# Fitting a minibinder to a LuxR-type protein

A binder at this site must cover greasy side chains without stranding the polar groups among them, across a surface of helix, strands and loops. The target is an HTH luxR-type domain-containing protein from Pantoea cypripedii, and the binder is a 74-residue helical miniprotein.

Target sequence: MNIYLVSDDYYFSYGMKSKFLADNQKFFIQKWKNYTPEFTQTHLRHGDIILLDSSTQSFIEKSISHPIISCKVNVLILYTPYKHLSPIFKAYAKAPRNLSFTNLGMLIHSMKSSPRTLKYCPGHLTATECIIIRRLYEQASHAQISEELAISIKTVSTHKINALRKLGVRNFNQLYFHN

Starting binder: SEKIQEAVLTFMAYAGFGNEEIYKKFDELIKENKIDEIIELLKESFEIAKKEGVDPEELKEELKEAIKKLKELQ

The predicted pose of the binder on its target:
Amino acid sequence: MNIYLVSDDYYFSYGMKSKFLADNQKFFIQKWKNYTPEFTQTHLRHGDIILLDSSTQSFIEKSISHPIISCKVNVLILYTPYKHLSPIFKAYAKAPRNLSFTNLGMLIHSMKSSPRTLKYCPGHLTATECIIIRRLYEQASHAQISEELAISIKTVSTHKINALRKLGVRNFNQLYFHN
Amino acid sequence: SEKIQEAVLTFMAYAGFGNEEIYKKFDELIKENKIDEIIELLKESFEIAKKEGVDPEELKEELKEAIKKLKELQ
């Protein structure tokens, strides 16, 4: 069983890695740019633990643009205290990013011993839906996206609405997790 | 005491509600072995998480499991 930390925070990542190496755990660091559909298909096995560092802008963008979610792996989102997480992560296990290493280790052990696979199947976003949500998150207009994808503005809006429904949110602003 | 702490941490991970203050309150109650008060704080945390949009069906099962484990330790 492997533990993967997805984070762009160098000091956080290596501090965590050094703690887990002391406990003889297989612990791997991935930058968000390397957390791809190919990685999830080829490296993640049933029962693996994925720690997602939500402290960077890349977290929400990458979480929307390709499925991080697998019914076969245990996902733990590490959040910054007092910051609002997007409702699209409501079904995931979460812990404060500054949780003590002792408590984090106990939590990870509990997840390994009694895997509670979340039946989170909001409907997979289509490739077009992922592109549209990502471009909207990057503040592109519907007209820009319509031109880029060679589809009507009405079709862009339809894909957006379908994507938001699959993500379990009522409007696009609910994808943000900052003030 | 480790088993109490594990049960609380597991539930709080799925509640997704929490900051340093709520975790400190649990730690104090665990240190004093106040299981009934821990159960009440878990129920309070469940209601807050529901208001924050956490899926109540899945969280309800986590609450039941946590309470069951805590009552076995009394």

All structures and binding outcomes here come from computed predictions, not measurements. Each step changes the parent sequence, the best design so far, and is compared with it.

## Step 1: E44K/E58R

Problem: Is E44K/E58R likely to strengthen binding?

Solution: Yes, predicted binding improves greatly, and this becomes the parent sequence. In binder helix 4, R58 lies against target R116, whereas E58 touched L118. Position 44, in helix 3, makes no lasting contact either way. Binder E6 gains hydrogen bonds to target H109 and the S110 backbone, while binder G18 loses its bond to Y79. These contacts do not clearly explain so large a gain.

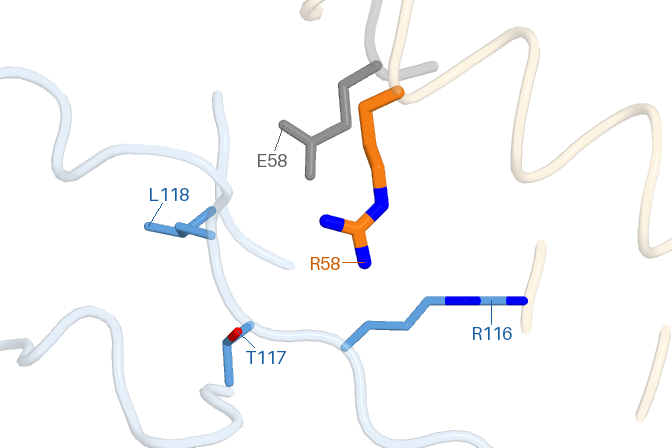
E58R near target R116, T117 and L118, with the old side chain gray, the new one orange and target residues blue. Only one of the repeated predictions is pictured each time, with dashes for its possible hydrogen bonds; the discussion ignores those that don't recur across predictions.

## Step 2: E6L/Y23S

Problem: What happens to predicted binding with E6L/Y23S?

Solution: It gets much weaker, so the parent stays. In helix 1, leucine still touches target M106 and S110 but cannot form glutamate's hydrogen bonds. In helix 2, the small serine gives up tyrosine's packing against target P96 and L99. Either loss could contribute.

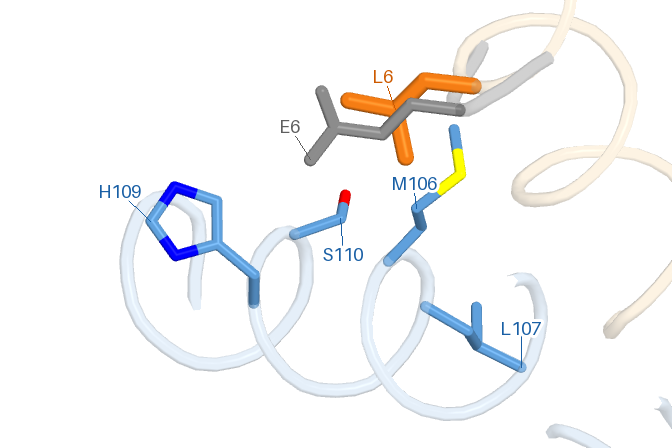
E6L beside target M106, H109 and S110.

## Step 3: G16V/Y23V

Problem: Where does G16V/Y23V stand against the parent in predicted binding?

Solution: Ahead, and both changes carry forward. V16, ending helix 1, has no lasting contact, and V23 only grazes target Y79. The binder shifts: its L9 meets target L107 and its F17 meets A95 and P96, while its E2 and Q5 leave M106. Better seating of nonpolar groups may explain the gain, and Y23 is evidently dispensable.

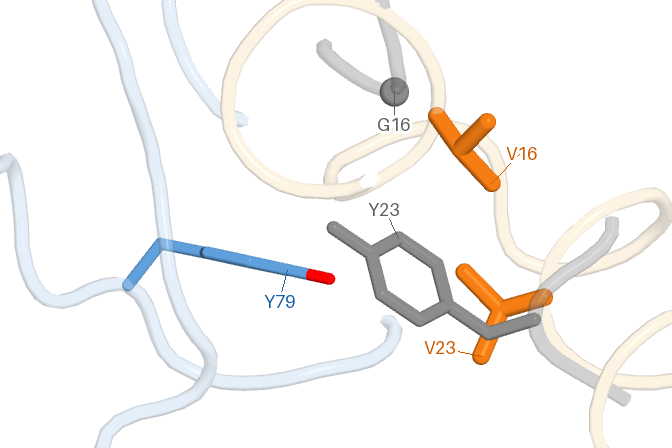
G16V and Y23V with target Y79, the old binder laid onto the new pose.

## Step 4: E6Q/E20D/E61L

Problem: How would E6Q/E20D/E61L change the modelled interaction?

Solution: It would strengthen it, giving a new parent. Q6 keeps its contact with target M106 and adds a hydrogen bond to N103, a natural partner for an amide. In helix 2, the shorter D20 stays against target P81 and Y82, trading a bond to Y79 for one to the Y82 backbone. L61, in helix 4, just brushes target P115. The new bonds plausibly help, but no change is tested alone.

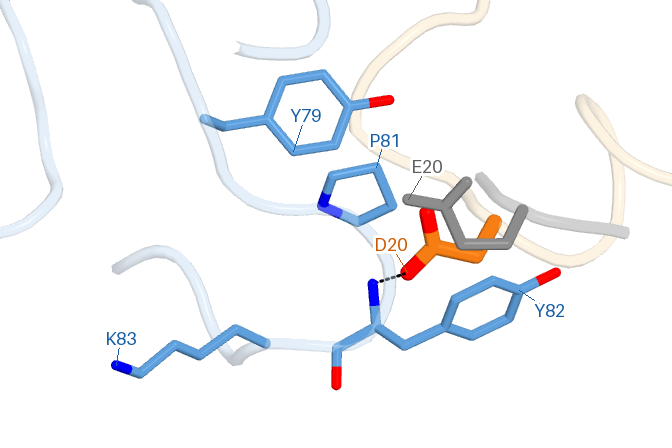
E20D among target Y79, P81, Y82 and K83.

## Step 5: A13D/E62W

Problem: Does A13D/E62W make this a weaker binder in the prediction?

Solution: Yes, far weaker, and it is dropped. The variant cannot be placed reliably on the target. In the parent, A13 of helix 1 rests on target L107 and bonds backbone to backbone with K94, a snug spot that probably suits a charged group poorly. E62, in helix 4, only skims target S110, but bulky tryptophan could also interfere.

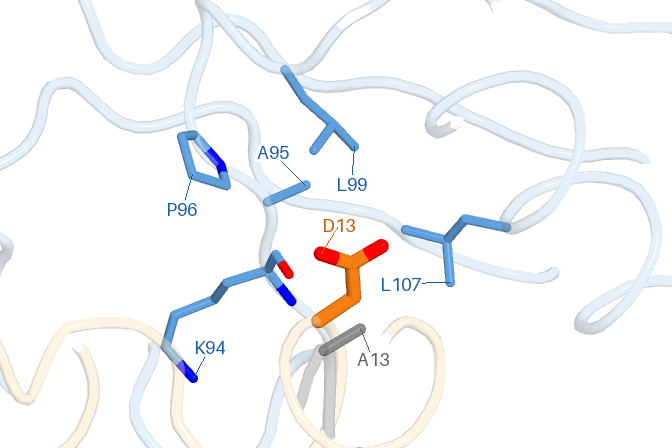
A13D, laid onto the parent's pose, near target K94, P96 and L107.

## Step 6: D20F/K24F

Problem: True or false: D20F/K24F is expected to cost some binding.

Solution: True, a great deal, and the parent stays. F20 touches target Y79, Y82 and K83, and F24 leans on Y82, which lysine hardly reached. The added aromatic contact apparently fails to repay the loss of D20's bond to the target backbone.

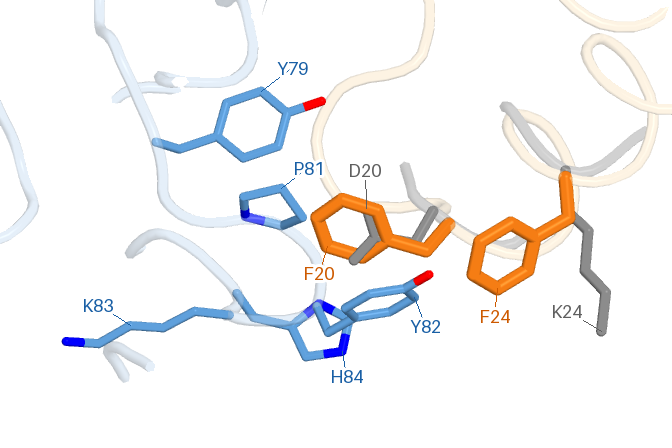
D20F and K24F near target Y79, Y82 and K83.

## Step 7: L9Q/P56F/E62N

Problem: Is L9Q/P56F/E62N likely to strengthen binding?

Solution: No, predicted binding falls sharply, and the variant is discarded. Its placement is uncertain. L9 in helix 1 normally nestles among target L99, N103 and L107, so a polar replacement is a reasonable suspect. P56 and E62 make little or no contact, though replacing proline could alter helix 4.

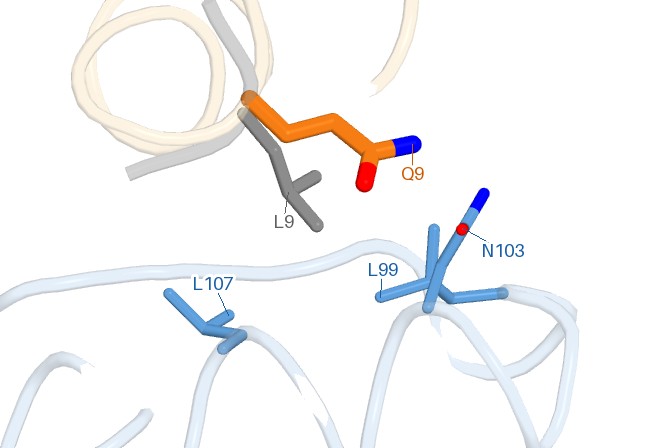
L9Q, laid onto the parent's pose, by target L99, N103 and L107.

## Step 8: E57Q/R58H

Problem: What happens to predicted binding if we choose E57Q/R58H?

Solution: It is roughly unchanged, so the parent remains. Position 57 stays clear of the target. R58, by now only skirting target S110, M111 and S114, gives way to a histidine against T117. This part of helix 4 seems tolerant.

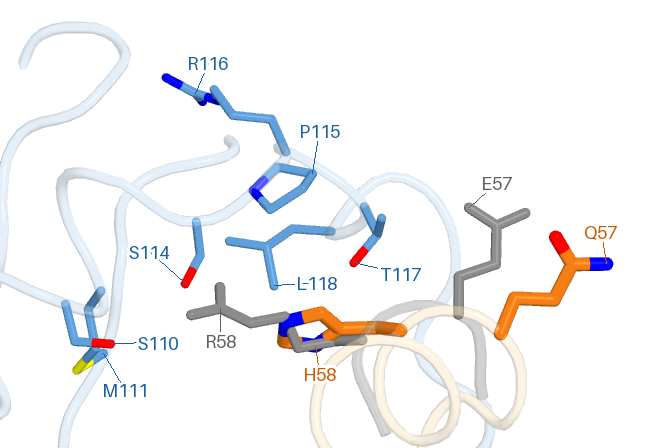
R58H and E57Q with the target stretch from S114 to L118.

## Step 9: L9Y/D20E/K25R

Problem: Where does L9Y/D20E/K25R stand relative to the parent in modelled binding?

Solution: Behind, and it is set aside. Y9 keeps target L99 and N103 but exchanges L107 for M106. E20 retains aspartate's contacts and adds a bond to target Y79, while position 25 remains out of contact. A poorer fit at position 9 is the likeliest explanation.

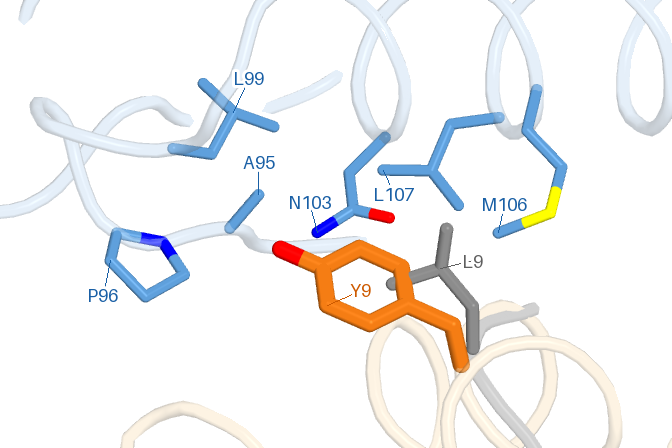
L9Y amid target L99, N103, M106 and L107.

## Step 10: Q6S/D20I

Problem: How would Q6S/D20I alter the predicted interaction?

Solution: It would weaken it greatly, so neither change is kept. S6 touches target M106 but loses the bond to N103, probably for lack of reach. I20 touches target Y82 but loses P81 and cannot accept a backbone hydrogen bond.

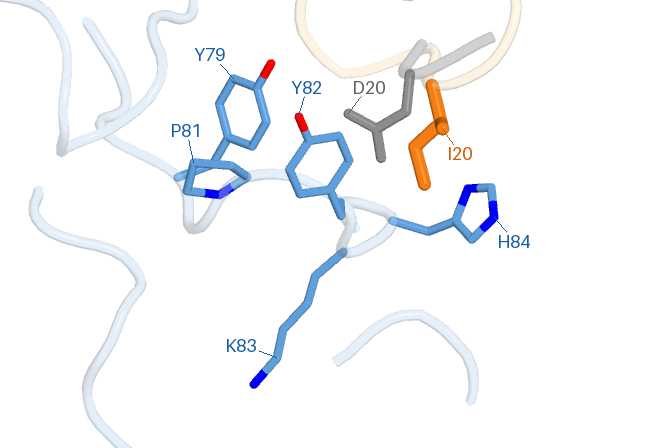
D20I beside target P81 and Y82.

## Step 11: T10V/D55I

Problem: Does T10V/D55I weaken computed binding?

Solution: Yes, markedly, and the parent stands. No dependable bound arrangement emerges. In helix 1, T10 contacts target L107 and hydrogen-bonds to S110; valine has a similar shape but no hydroxyl. Binder loop residue D55 lies against target Y120. Both changes remove polar groups, and their effects cannot be separated.

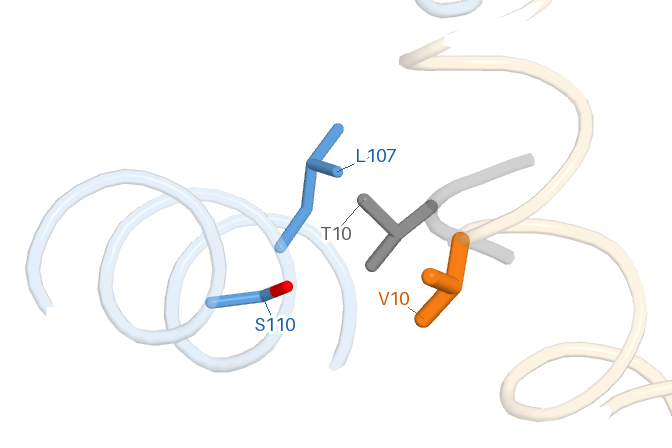
T10V next to target L107 and S110.

## Step 12: Q6L/G18Q

Problem: True or false: Q6L/G18Q would cost predicted binding.

Solution: True, much is lost, and the variant is dropped. L6 keeps target M106 but cannot bond to N103. In the loop after helix 1, Q18 touches target Y79 without glycine's backbone hydrogen bond. The binder moves, its T10 leaving target L107 and S110. A new salt bridge from binder E62 to target R116 does not appear to compensate.

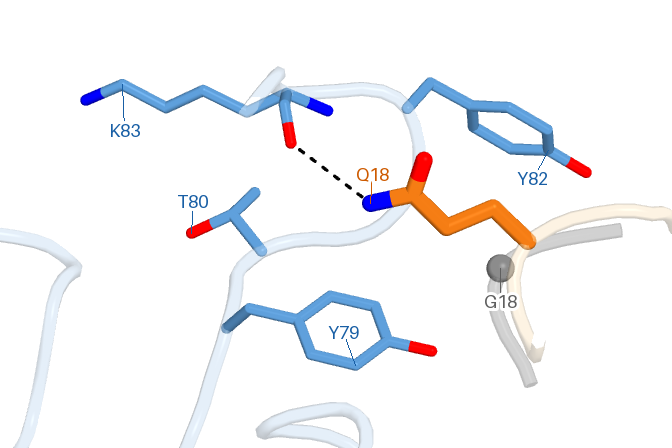
G18Q near target Y79 and Y82, the old binder laid onto the new pose.

## Step 13: D20K/R58K

Problem: Is D20K/R58K likely to strengthen binding?

Solution: No, it probably weakens it, and the parent is retained. K58 gains a hydrogen bond to target S114, but K20 scarcely reaches Y82 and cannot accept its backbone bond. Since position 58 tolerates histidine, the charge reversal at 20 is the stronger suspect.

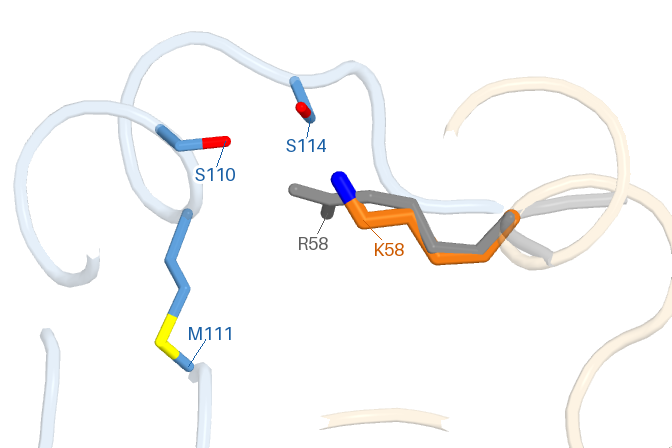
R58K by target S110, M111 and S114.

## Step 14: E52A/V54L

Problem: What happens to modelled binding with E52A/V54L?

Solution: Very little, so the parent stays. Position 52, in helix 3, grazes target K90 either way. In the following loop, the longer L54 settles against target A91, a contact that seems too peripheral to matter.

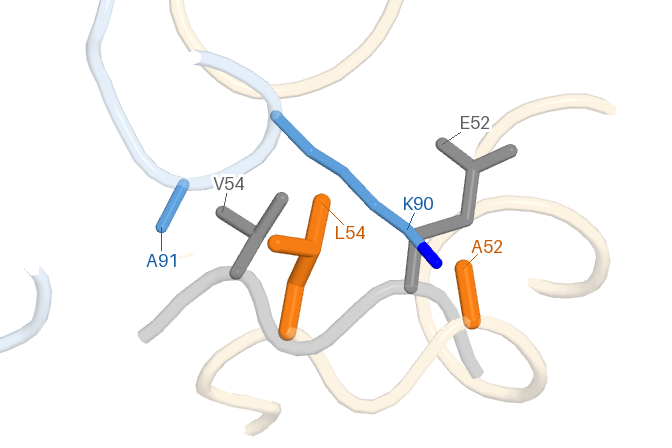
V54L and E52A near target K90 and A91.

## Step 15: G18W/D55L

Problem: Where does G18W/D55L rank against the parent in predicted binding?

Solution: Far behind, and it is rejected. W18 lies against target K94 and loses the bond to Y79, while L55 leaves target Y120 and merely brushes A91. Binder D20 also loses target P81 and its Y82 backbone bond, suggesting that bulk at 18 displaces the neighbouring helix end.

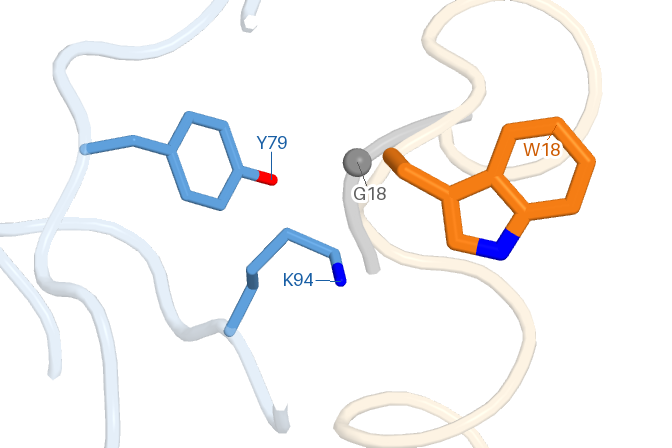
G18W with target Y79 and K94.

## What this target wants

The best design comes from step 4 and carries E6Q/G16V/E20D/Y23V/E44K/E58R/E61L. Its predicted binding is far better than the start's, with a confidently modelled interface.

Final binder: SEKIQQAVLTFMAYAVFGNDEIVKKFDELIKENKIDEIIELLKKSFEIAKKEGVDPERLKLELKEAIKKLKELQ

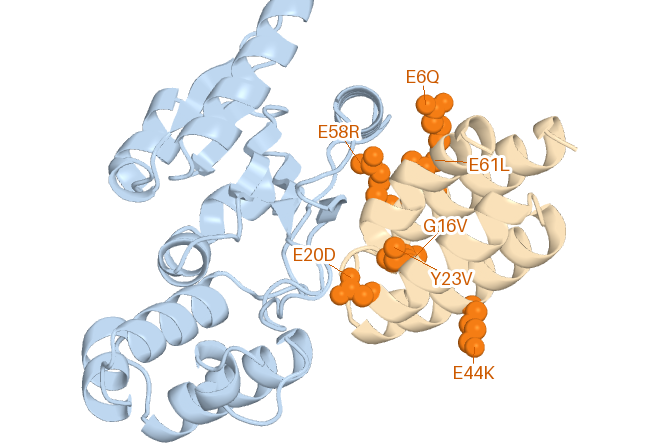
The final complex, target pale blue and binder pale orange, with side chains that differ from the start as orange spheres.

Because changes come in groups, individual preferences are inferences. Along helix 1, the predictions favor a long polar Q6 reaching target N103, an aliphatic L9 against L99 and L107, a hydroxyl-bearing T10 for S110, and a small A13 beside the K94 backbone. Binder Y14 covers target A93 and binder F17 covers Y79 and K94 to P96, though neither is varied.

Beyond that helix, they favor a compact G18 near target Y79, an acidic residue at 20 to accept the Y82 backbone bond, and keeping D55 against Y120. Binder positions 52, 54, 57 and 58 look more forgiving. The predictions argue against polar or bulky replacements at 9, charge at 13, bulk at 18, lysine at 20, and greasy substitutes for the hydrogen-bonding side chains at 6, 10 and 20.